The starting design was a 67-residue minibinder directed at an NADPH-dependent FMN reductase from Lactobacillales. All structures and binding effects described here were inferred by computation, and none was observed in an experiment.

Target sequence: MKTVVISGSNVGTKSRVAADEYIRQAKIYRPDADMELIDLAEKDMVFSDGRNYFEYPGDTAQVLKTIMAADVLVFTMPTFQASYPATVKNLFDLLPVNAFRDKVVGVINTAGSPRHYLMVETQLMPILNYNEGHCRQQVRLY

Starting binder sequence: SKKKKKDKVYSLVLQISSELLEDYISGKDSDVFPQLLKAFAKMLKPDNDEEEEEKAKEELEKIIKER

Folding the sequences together gives this model.
């Protein structure tokens, strides 16, 4: 079982702090966990142009191949402009339509205001379900 | 319900306030965020059994309630 943790913001430190702490806690729970961190702030990702995911240059193909090979995906991300970050949307655009099939997907989202509580339900969950992630549960703490 | 029990592929979303993460970073209430993430990690398994998932969910909700 391989877990890939994706820090989904290219600005600030909170997304990376959450990703690092998730890895630390997951390894305390399962010391033998096979885990890899991808920090999108450290990657040169291109925009989608419709090619197959393995045909992109440089970091883009490497990130996508790593995601496709994972059994568990965990995204950490802030809320920007009442939505998830553009860097995360671009990652979803780059992945094939069945990218989350046979995977467990976790999302850790931070929000500065309760007014953004519908973002997950109305924006993020439809993408997760479209890519065969079958979102079952939303847990909120404000 | 029976369809949910057969589904081995799923997504879970943990949405938290920025203040909770800021408190963790600054050393205020530094234990809450790690406890939430540990509980969340227990829920994210490809071969998750329903009883284990429910226990982890209850743990998560207890942590939220006590905050």
């Amino acid at each position: 079982m391989k877990t890939v943790v994706i820090s989904g913001s290219n600005v600030g430190t909170k997304s990376r702090v959450a990703a690092d702490e998730y890895i630390r806690q997951a390894k305390i729970y399962r010391p033998d966990a096979d885990m890899e961190l991808i920090d999108l702030a450290e990657k040169d990702m291109v925009f989608s142009d419709g090619r197959n995911y393995f045909e992109y240059p440089g970091d883009t193909a490497q990130v996508l191949k790593t995601i496709m090979a994972a059994d568990v995906l965990v995204f950490t991300m802030p809320t920007f402009q009442a939505s998830y970050p553009a860097t995360v949307k671009n990652l979803f655009d780059l992945l094939p339509v069945n990218a989350f099939r046979d995977k467990v997907v976790g999302v850790i989202n931070t929000a500065g205001s309760p007014r953004h509580y519908l973002m997950v339900e109305t924006q993020l969950m439809p993408i997760l379900n479209y890519n065969e992630g079958h979102c079952r549960q939303q847990v909120r703490l404000y | 319900s029976k369809k949910k029990k057969k589904d081995k592929v799923y997504s879970l979303v943990l949405q938290i306030s920025s203040e909770l993460l800021e408190d963790y970073i600054s050393g205020k209430d530094s234990d809450v965020f790690p406890q939430l993430l540990k509980a969340f990690a227990k829920m994210l398994k490809p071969d998750n059994d329903e009883e284990e998932e429910e226990k982890a969910k209850e743990e998560l909700e207890k942590i939220i309630k006590e905050r």

The binder's single strand, Y10 to S17, lay between two stretches of the target, making backbone hydrogen bonds to V105 through A111 on one side and G133 through L141 on the other. Its first helix met the target's K14, V17 and E21. Its second ran along the target helix from A18 to Y29 and rested on the strand from V104 to I108, while its third reached R136 through L141. In each round, a script made one or two swaps in the best design so far, the incumbent, and the variant was compared with it.

The first round combined Y10A and K38M. The binder's Y10, on the strand, had rested against the target's V104 and R136, and K38, on the second helix, against Q25. The changes seemed to do nothing to predicted binding. A10 kept only its backbone bond to V105, and neighbouring S11 lost its bonds to G133 and H134, while M38 extended to I28 and Y29. Losses and gains may have cancelled, and the starting design stayed.

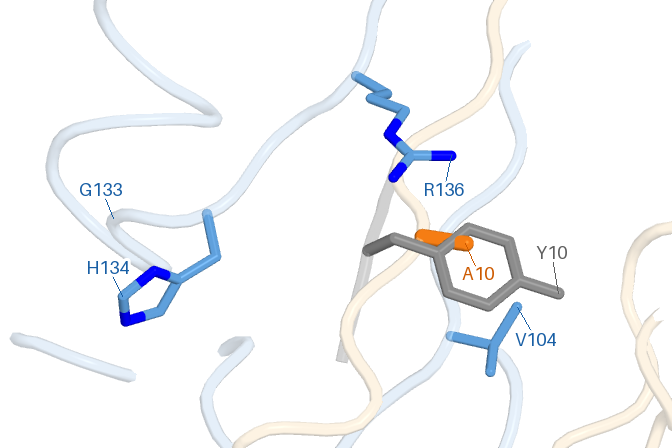
Y10A beside the target's V104, G133, H134 and R136, with the old side chain in gray, the new one in orange and target residues in blue. Here and below, any dashes link polar atoms that lie close in one sampled model; the text goes by what most predictions agree on, which may be fewer bonds.

Q15N came next, shortening a strand residue that had hydrogen-bonded to the target's N109 and R140 and touched Y142. Computed engagement was comparable to the incumbent's, and the swap was not kept. The asparagine still bonded to N109 but traded R140 and Y142 for V120 and the backbone of Y117, apparently an even exchange.

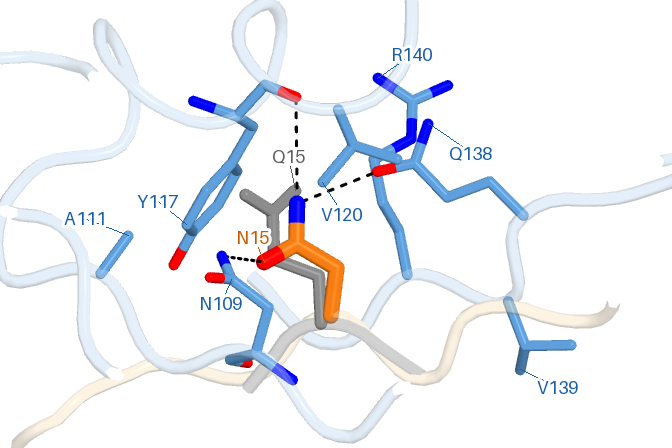
Q15N among the target's N109, Y117, V120 and R140.

I16V trimmed the adjacent strand residue, which had leaned on the target's T110. The variant was predicted to bind about as strongly as the incumbent and was set aside. Valine lost T110 but preserved the backbone bonds to N109 and A111, suggesting that the extra methyl group contributed little.

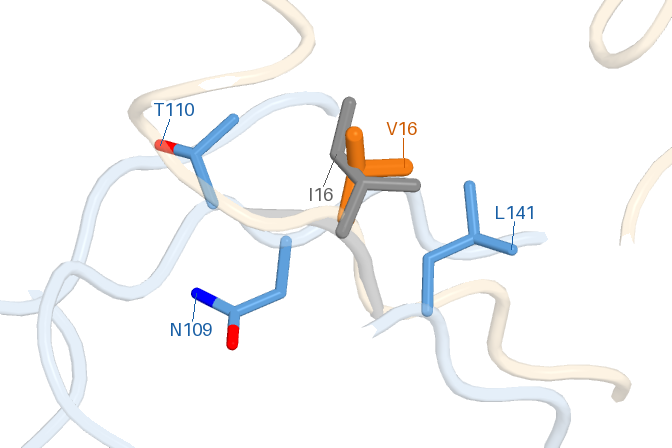
I16V with the target's N109, T110 and L141.

The fourth round paired D7E with S18A. The binder's D7, in the loop before the strand, had only grazed R136, whereas S18, opening the first helix, had hydrogen-bonded to the target's backbone at A111 and G112. With both swaps, the binder was expected to bind just as tightly, and neither was retained. E7 found no lasting partner and A18 lost the serine's bonds, which therefore seemed dispensable.

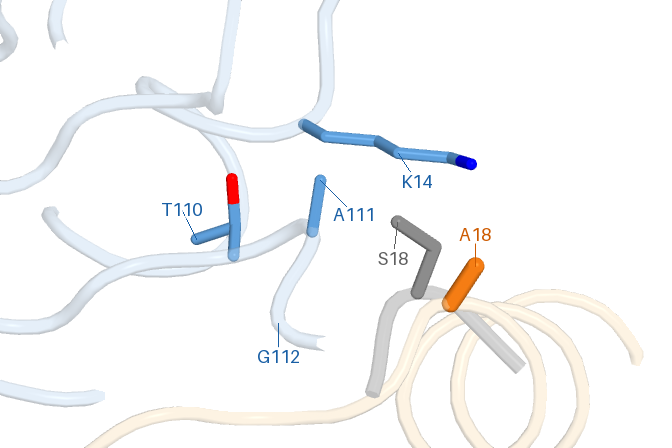
S18A near the target's K14, T110, A111 and G112.

L12Y placed an aromatic ring on the strand, where leucine had touched the target's Q137 and paired through its backbone with V105 and V107. Of the two designs, the better predicted binder was the variant, which became the incumbent. Tyrosine kept those contacts and also reached V104, and the binder's K38 picked up Y29. The broader side chain probably covered more of the target's nonpolar strand surface without disturbing the pairing.

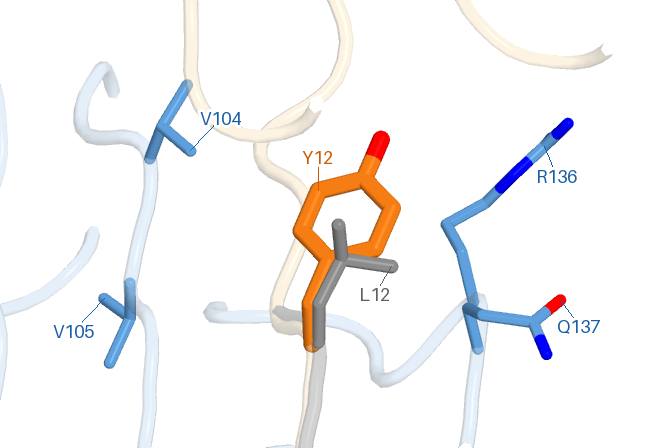
L12Y with the target's V104, V105, R136 and Q137.

D7G and Q15V were then introduced together. In the new incumbent, D7 had brushed the target's D102, and Q15 had bonded to N109, V139 and L141. The modelled variant bound more avidly, and both swaps were carried forward alongside L12Y. V15 made only light contacts, but the leading loop settled onto the target: G7 and K8 bonded to D102, Y10 paired with K103, and K4 met V104. Glycine may have added flexibility and removed a negative charge near D102, while valine generally suits strands. Neither swap was tested alone, so the credit could not be divided.

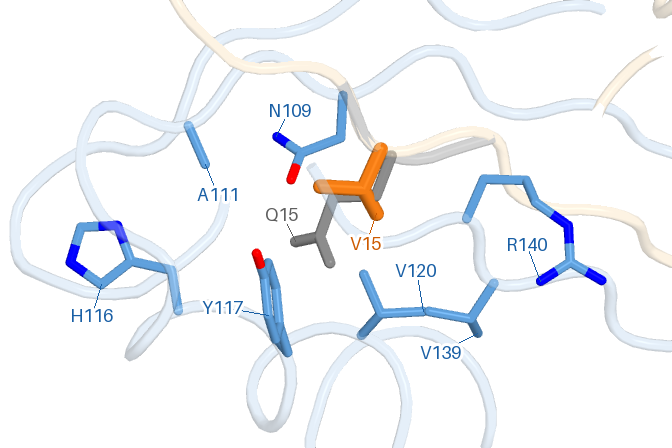
Q15V among the target's N109, A111, Y117, V120 and V139.

L37K put a charge on the second helix, where leucine had nestled among the target's E21, Y22, Q25 and I108. The change seemed to hurt predicted binding severely and was rejected. No reliable bound arrangement emerged, so the lysine's contacts could not be described. Burying a charge against Y22 and I108 was the likely cost.

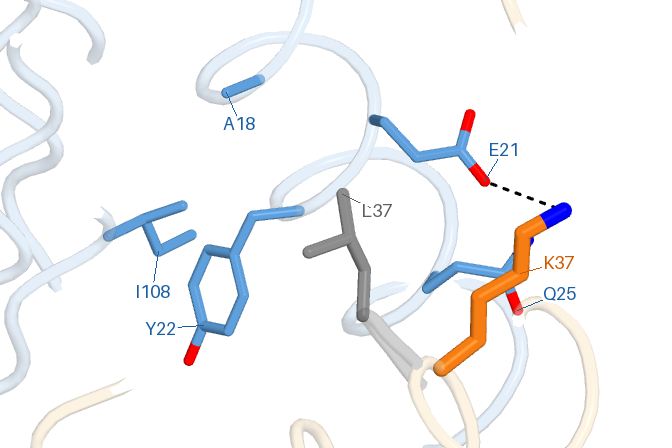
L37K with the target's E21, Y22, Q25 and I108.

The eighth round joined K38G to K57I. The binder's K38 had lain against Q25, while K57, on the third helix, had no stable partner. Computed engagement fell below the incumbent's, and the pair was dropped. G38 only skimmed Q25 and Y29, I57 remained unengaged, and Y10 lost its bond to K103. Glycine may have weakened the helix, although an effect of I57 could not be excluded.

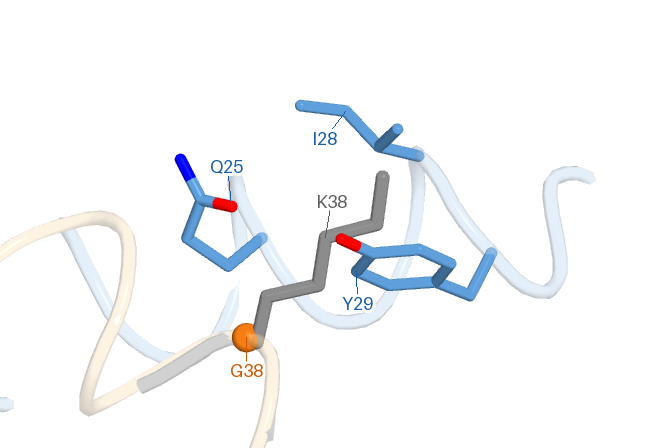
K38G beside the target's Q25, I28 and Y29.

F40G removed the ring through which the second helix had pressed on the target's G106, V107 and I108. The variant was predicted to bind far less strongly and was discarded. G40 made only a glancing contact with Y22, and the binder's I16 shifted from T110 to I108. Because the target's G106 has no side chain, the phenylalanine had probably filled a hollow that was now left empty.

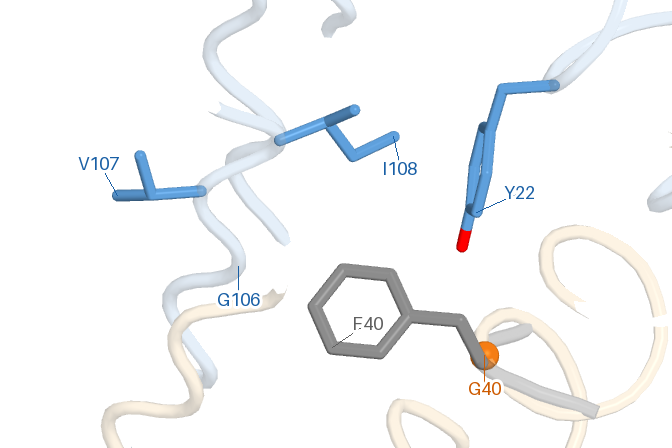
F40G with the target's Y22, G106, V107 and I108.

K8R altered the leading loop, where lysine had touched the target's H134 and made a backbone bond to D102. With this swap, the binder was expected to bind less tightly, so the incumbent stood. Arginine sat close to the target's R136, and the bonds to D102 and K103 disappeared. Although lysine is also positive, the longer arginine may have brought its charge near enough to be repelled.

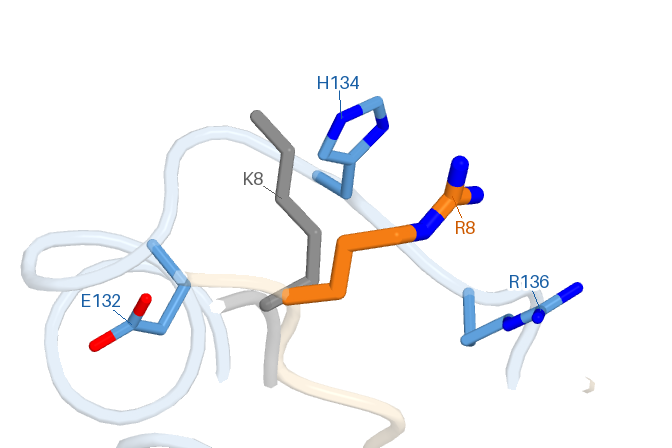
K8R near the target's E132, H134 and R136.

Y10L and E22I followed. The binder's Y10 had by now paired with K103 and V105 and lain against H134 and R136, while E22, on the first helix, had formed a salt bridge with K14. The better predicted binder was the incumbent, which remained. L10 gained V104 but lost K103 and H134, and I22 touched K14 without the charge pairing. Either loss could have been responsible, and the earlier tolerance of Y10A cautioned against blaming the missing ring alone.

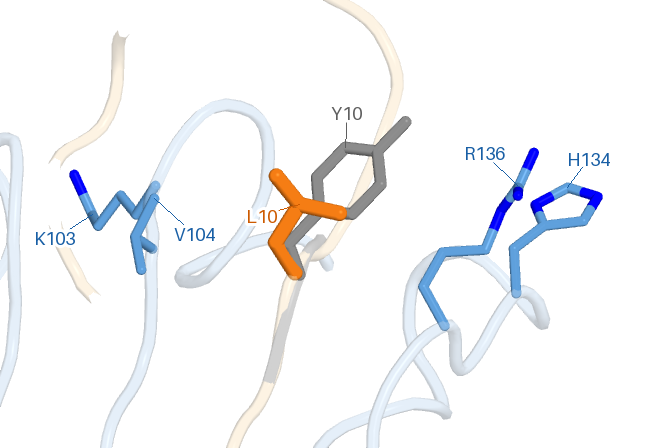
Y10L with the target's K103, V104, H134 and R136.

I64L changed a third-helix residue that had been in faint contact with the target's R140 and L141. In the model, the variant bound as avidly as the incumbent, and it was not adopted. Leucine settled against Y142, but exchanging similar nonpolar side chains at this margin appeared to matter little.

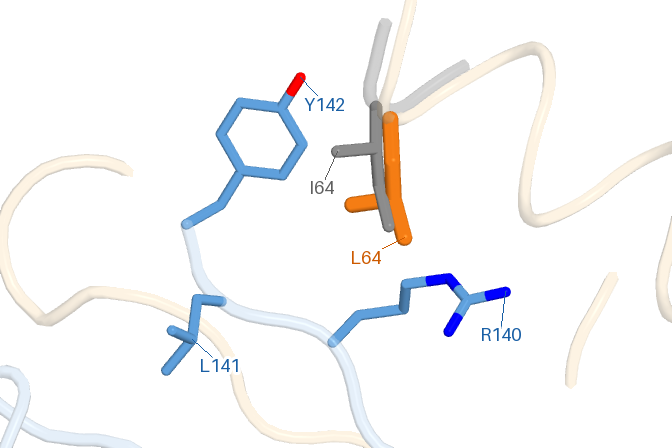
I64L beside the target's R140, L141 and Y142.

The thirteenth round combined two loop swaps, V9T and P46N. The binder's V9 had touched F100 and G133 and paired with H134, and P46, beyond the second helix, had rested on M1 and V72. The changes seemed to hurt predicted binding and were abandoned. T9 held on to F100, adding a bond to its backbone, but lost G133 and H134, while N46 gave up both of the proline's partners. Either polar replacement may have been a poor fit for these nonpolar surroundings.

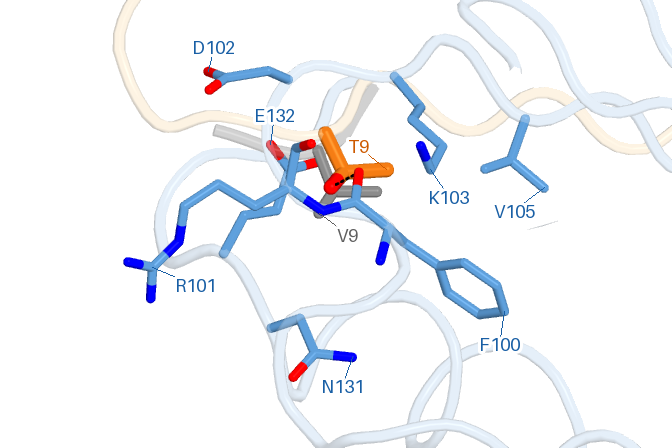
V9T among the target's F100, D102, K103 and V105.

K8V returned to the lysine that lay against the target's H134 and bonded to D102. Predicted engagement was comparable to the incumbent's, and lysine was retained. Valine preserved both contacts and added G133, implying that the backbone bond did not require a positive side chain.

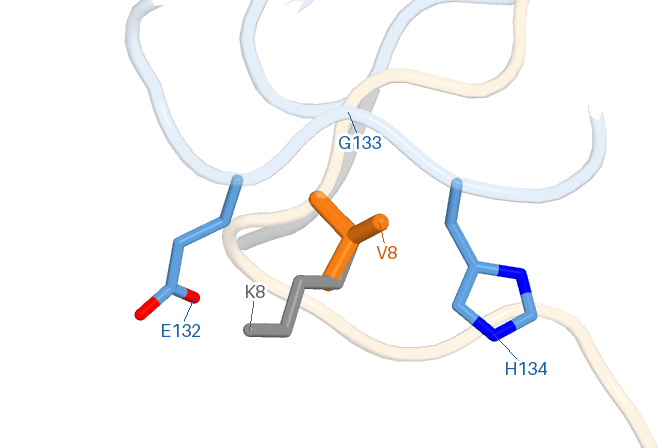
K8V with the target's E132, G133 and H134.

K45D reversed a charge in the loop after the second helix, where lysine had leaned on the target's Y29. The variant appeared, by computation, to bind about as strongly, and the incumbent stayed. D45 added a hydrogen bond to Y29 and a salt bridge to R30, which the binder's D47 also engaged. Such pairs may gain little at an interface's edge, where water competes for them.

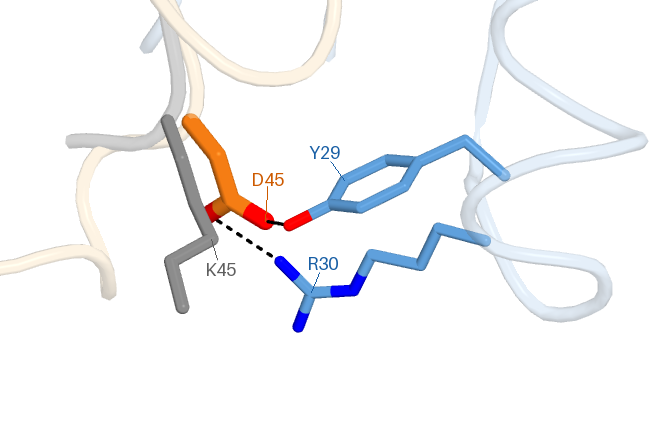
K45D beside the target's Y29 and R30.

P34Y and L44Y brought two tyrosines into the second helix. The binder's P34 had touched E21 and Q25, and L44 had fitted against Y22, V104 and G106. With these swaps, the binder was expected to bind much less tightly, and both were rejected. Y34 lost Q25, Y44 lost Y22 while gaining V105, and K8 no longer bonded to D102. One or both rings were probably too bulky for the helix to seat as before.

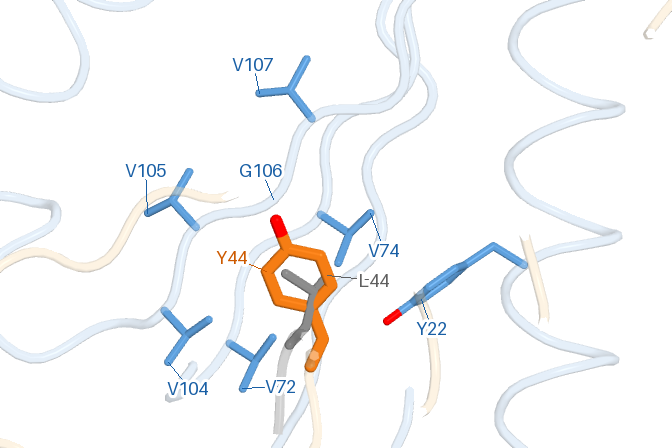
L44Y with the target's Y22, V104, V105 and G106.

K8N put a small polar residue in place of the lysine contacting the target's D102 and H134. Neither design was the better predicted binder, so the swap was left out. Asparagine kept the D102 bond and exchanged H134 for C135, while G7 and V9 reached N131. Like valine, it was short and uncharged, and presumably escaped repulsion by R136.

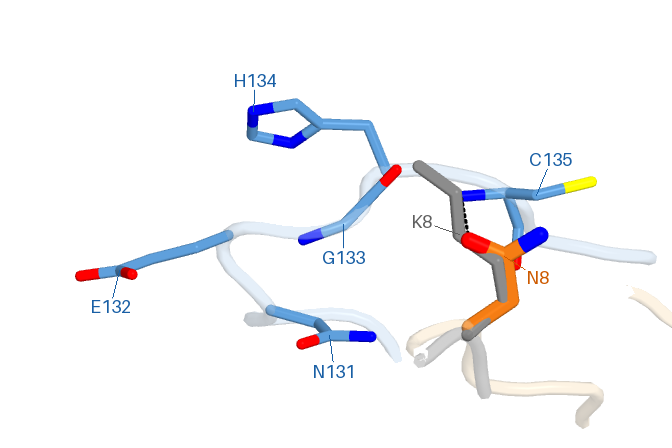
K8N among the target's N131, G133, H134 and C135.

F33N was combined with E61A. The binder's F33, on the second helix, had covered the target's A18 and E21, whereas E61, on the third, had no persistent contact. The modelled variant bound far less avidly and was not kept. Neither new residue engaged the target, and the bonds from K8 to D102 and Y10 to K103 were lost. Removal of the ring was the more plausible cause, though the swaps were not separated.

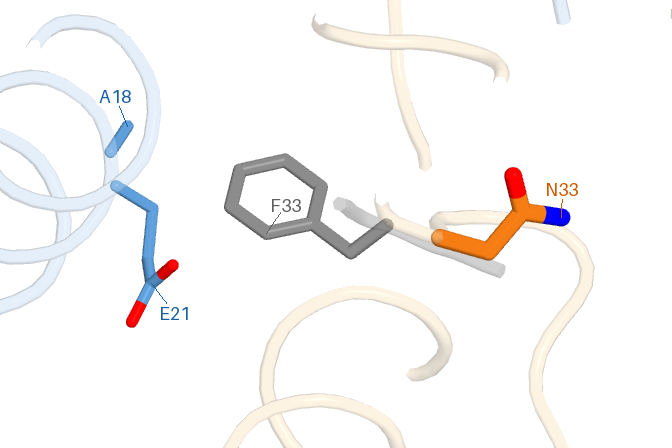
F33N with the target's A18 and E21.

The best design overall thus carried D7G, L12Y and Q15V. It was predicted to bind far better than the starting design, and its interface was modelled with confidence.

Final binder sequence: SKKKKKGKVYSYVLVISSELLEDYISGKDSDVFPQLLKAFAKMLKPDNDEEEEEKAKEELEKIIKER

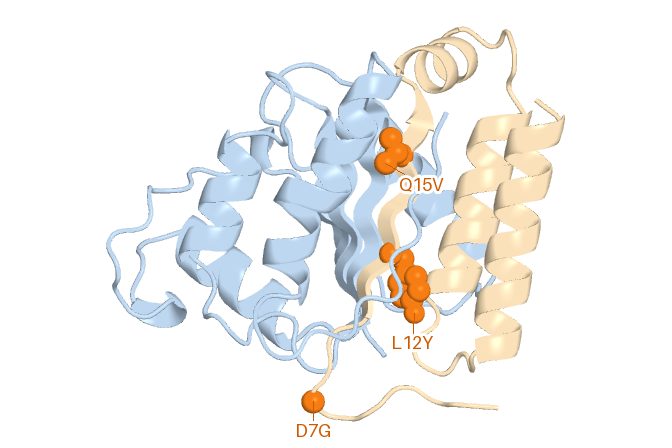
The whole final complex, with the target in pale blue, the binder in pale orange and the side chains that differ from the start as orange spheres.

Taken together, the predictions favored a binder strand paired with the target's backbone from K103 to A111, with tyrosine at binder position 12 reaching V104. They favored glycine at 7 together with valine at 15, a combination that accompanied a leading loop bonded to D102. Binder position 8 accepted lysine, valine or asparagine, but arginine, which approached the target's R136, was disfavored.

On the second helix, the predictions favored nonpolar side chains of the existing size: leucine at 37 against the target's Y22 and I108, and phenylalanine at 40 over G106. Paired swaps suggested, less directly, keeping the binder's F33, P34 and L44, along with V9, Y10, E22 and P46, and avoiding glycine at 38. Conservative swaps at 16 and 64 and an added salt bridge at 45 brought no predicted gain. Above all, the predictions argued against placing a charge in the second helix's nonpolar face, hollowing it out or crowding it.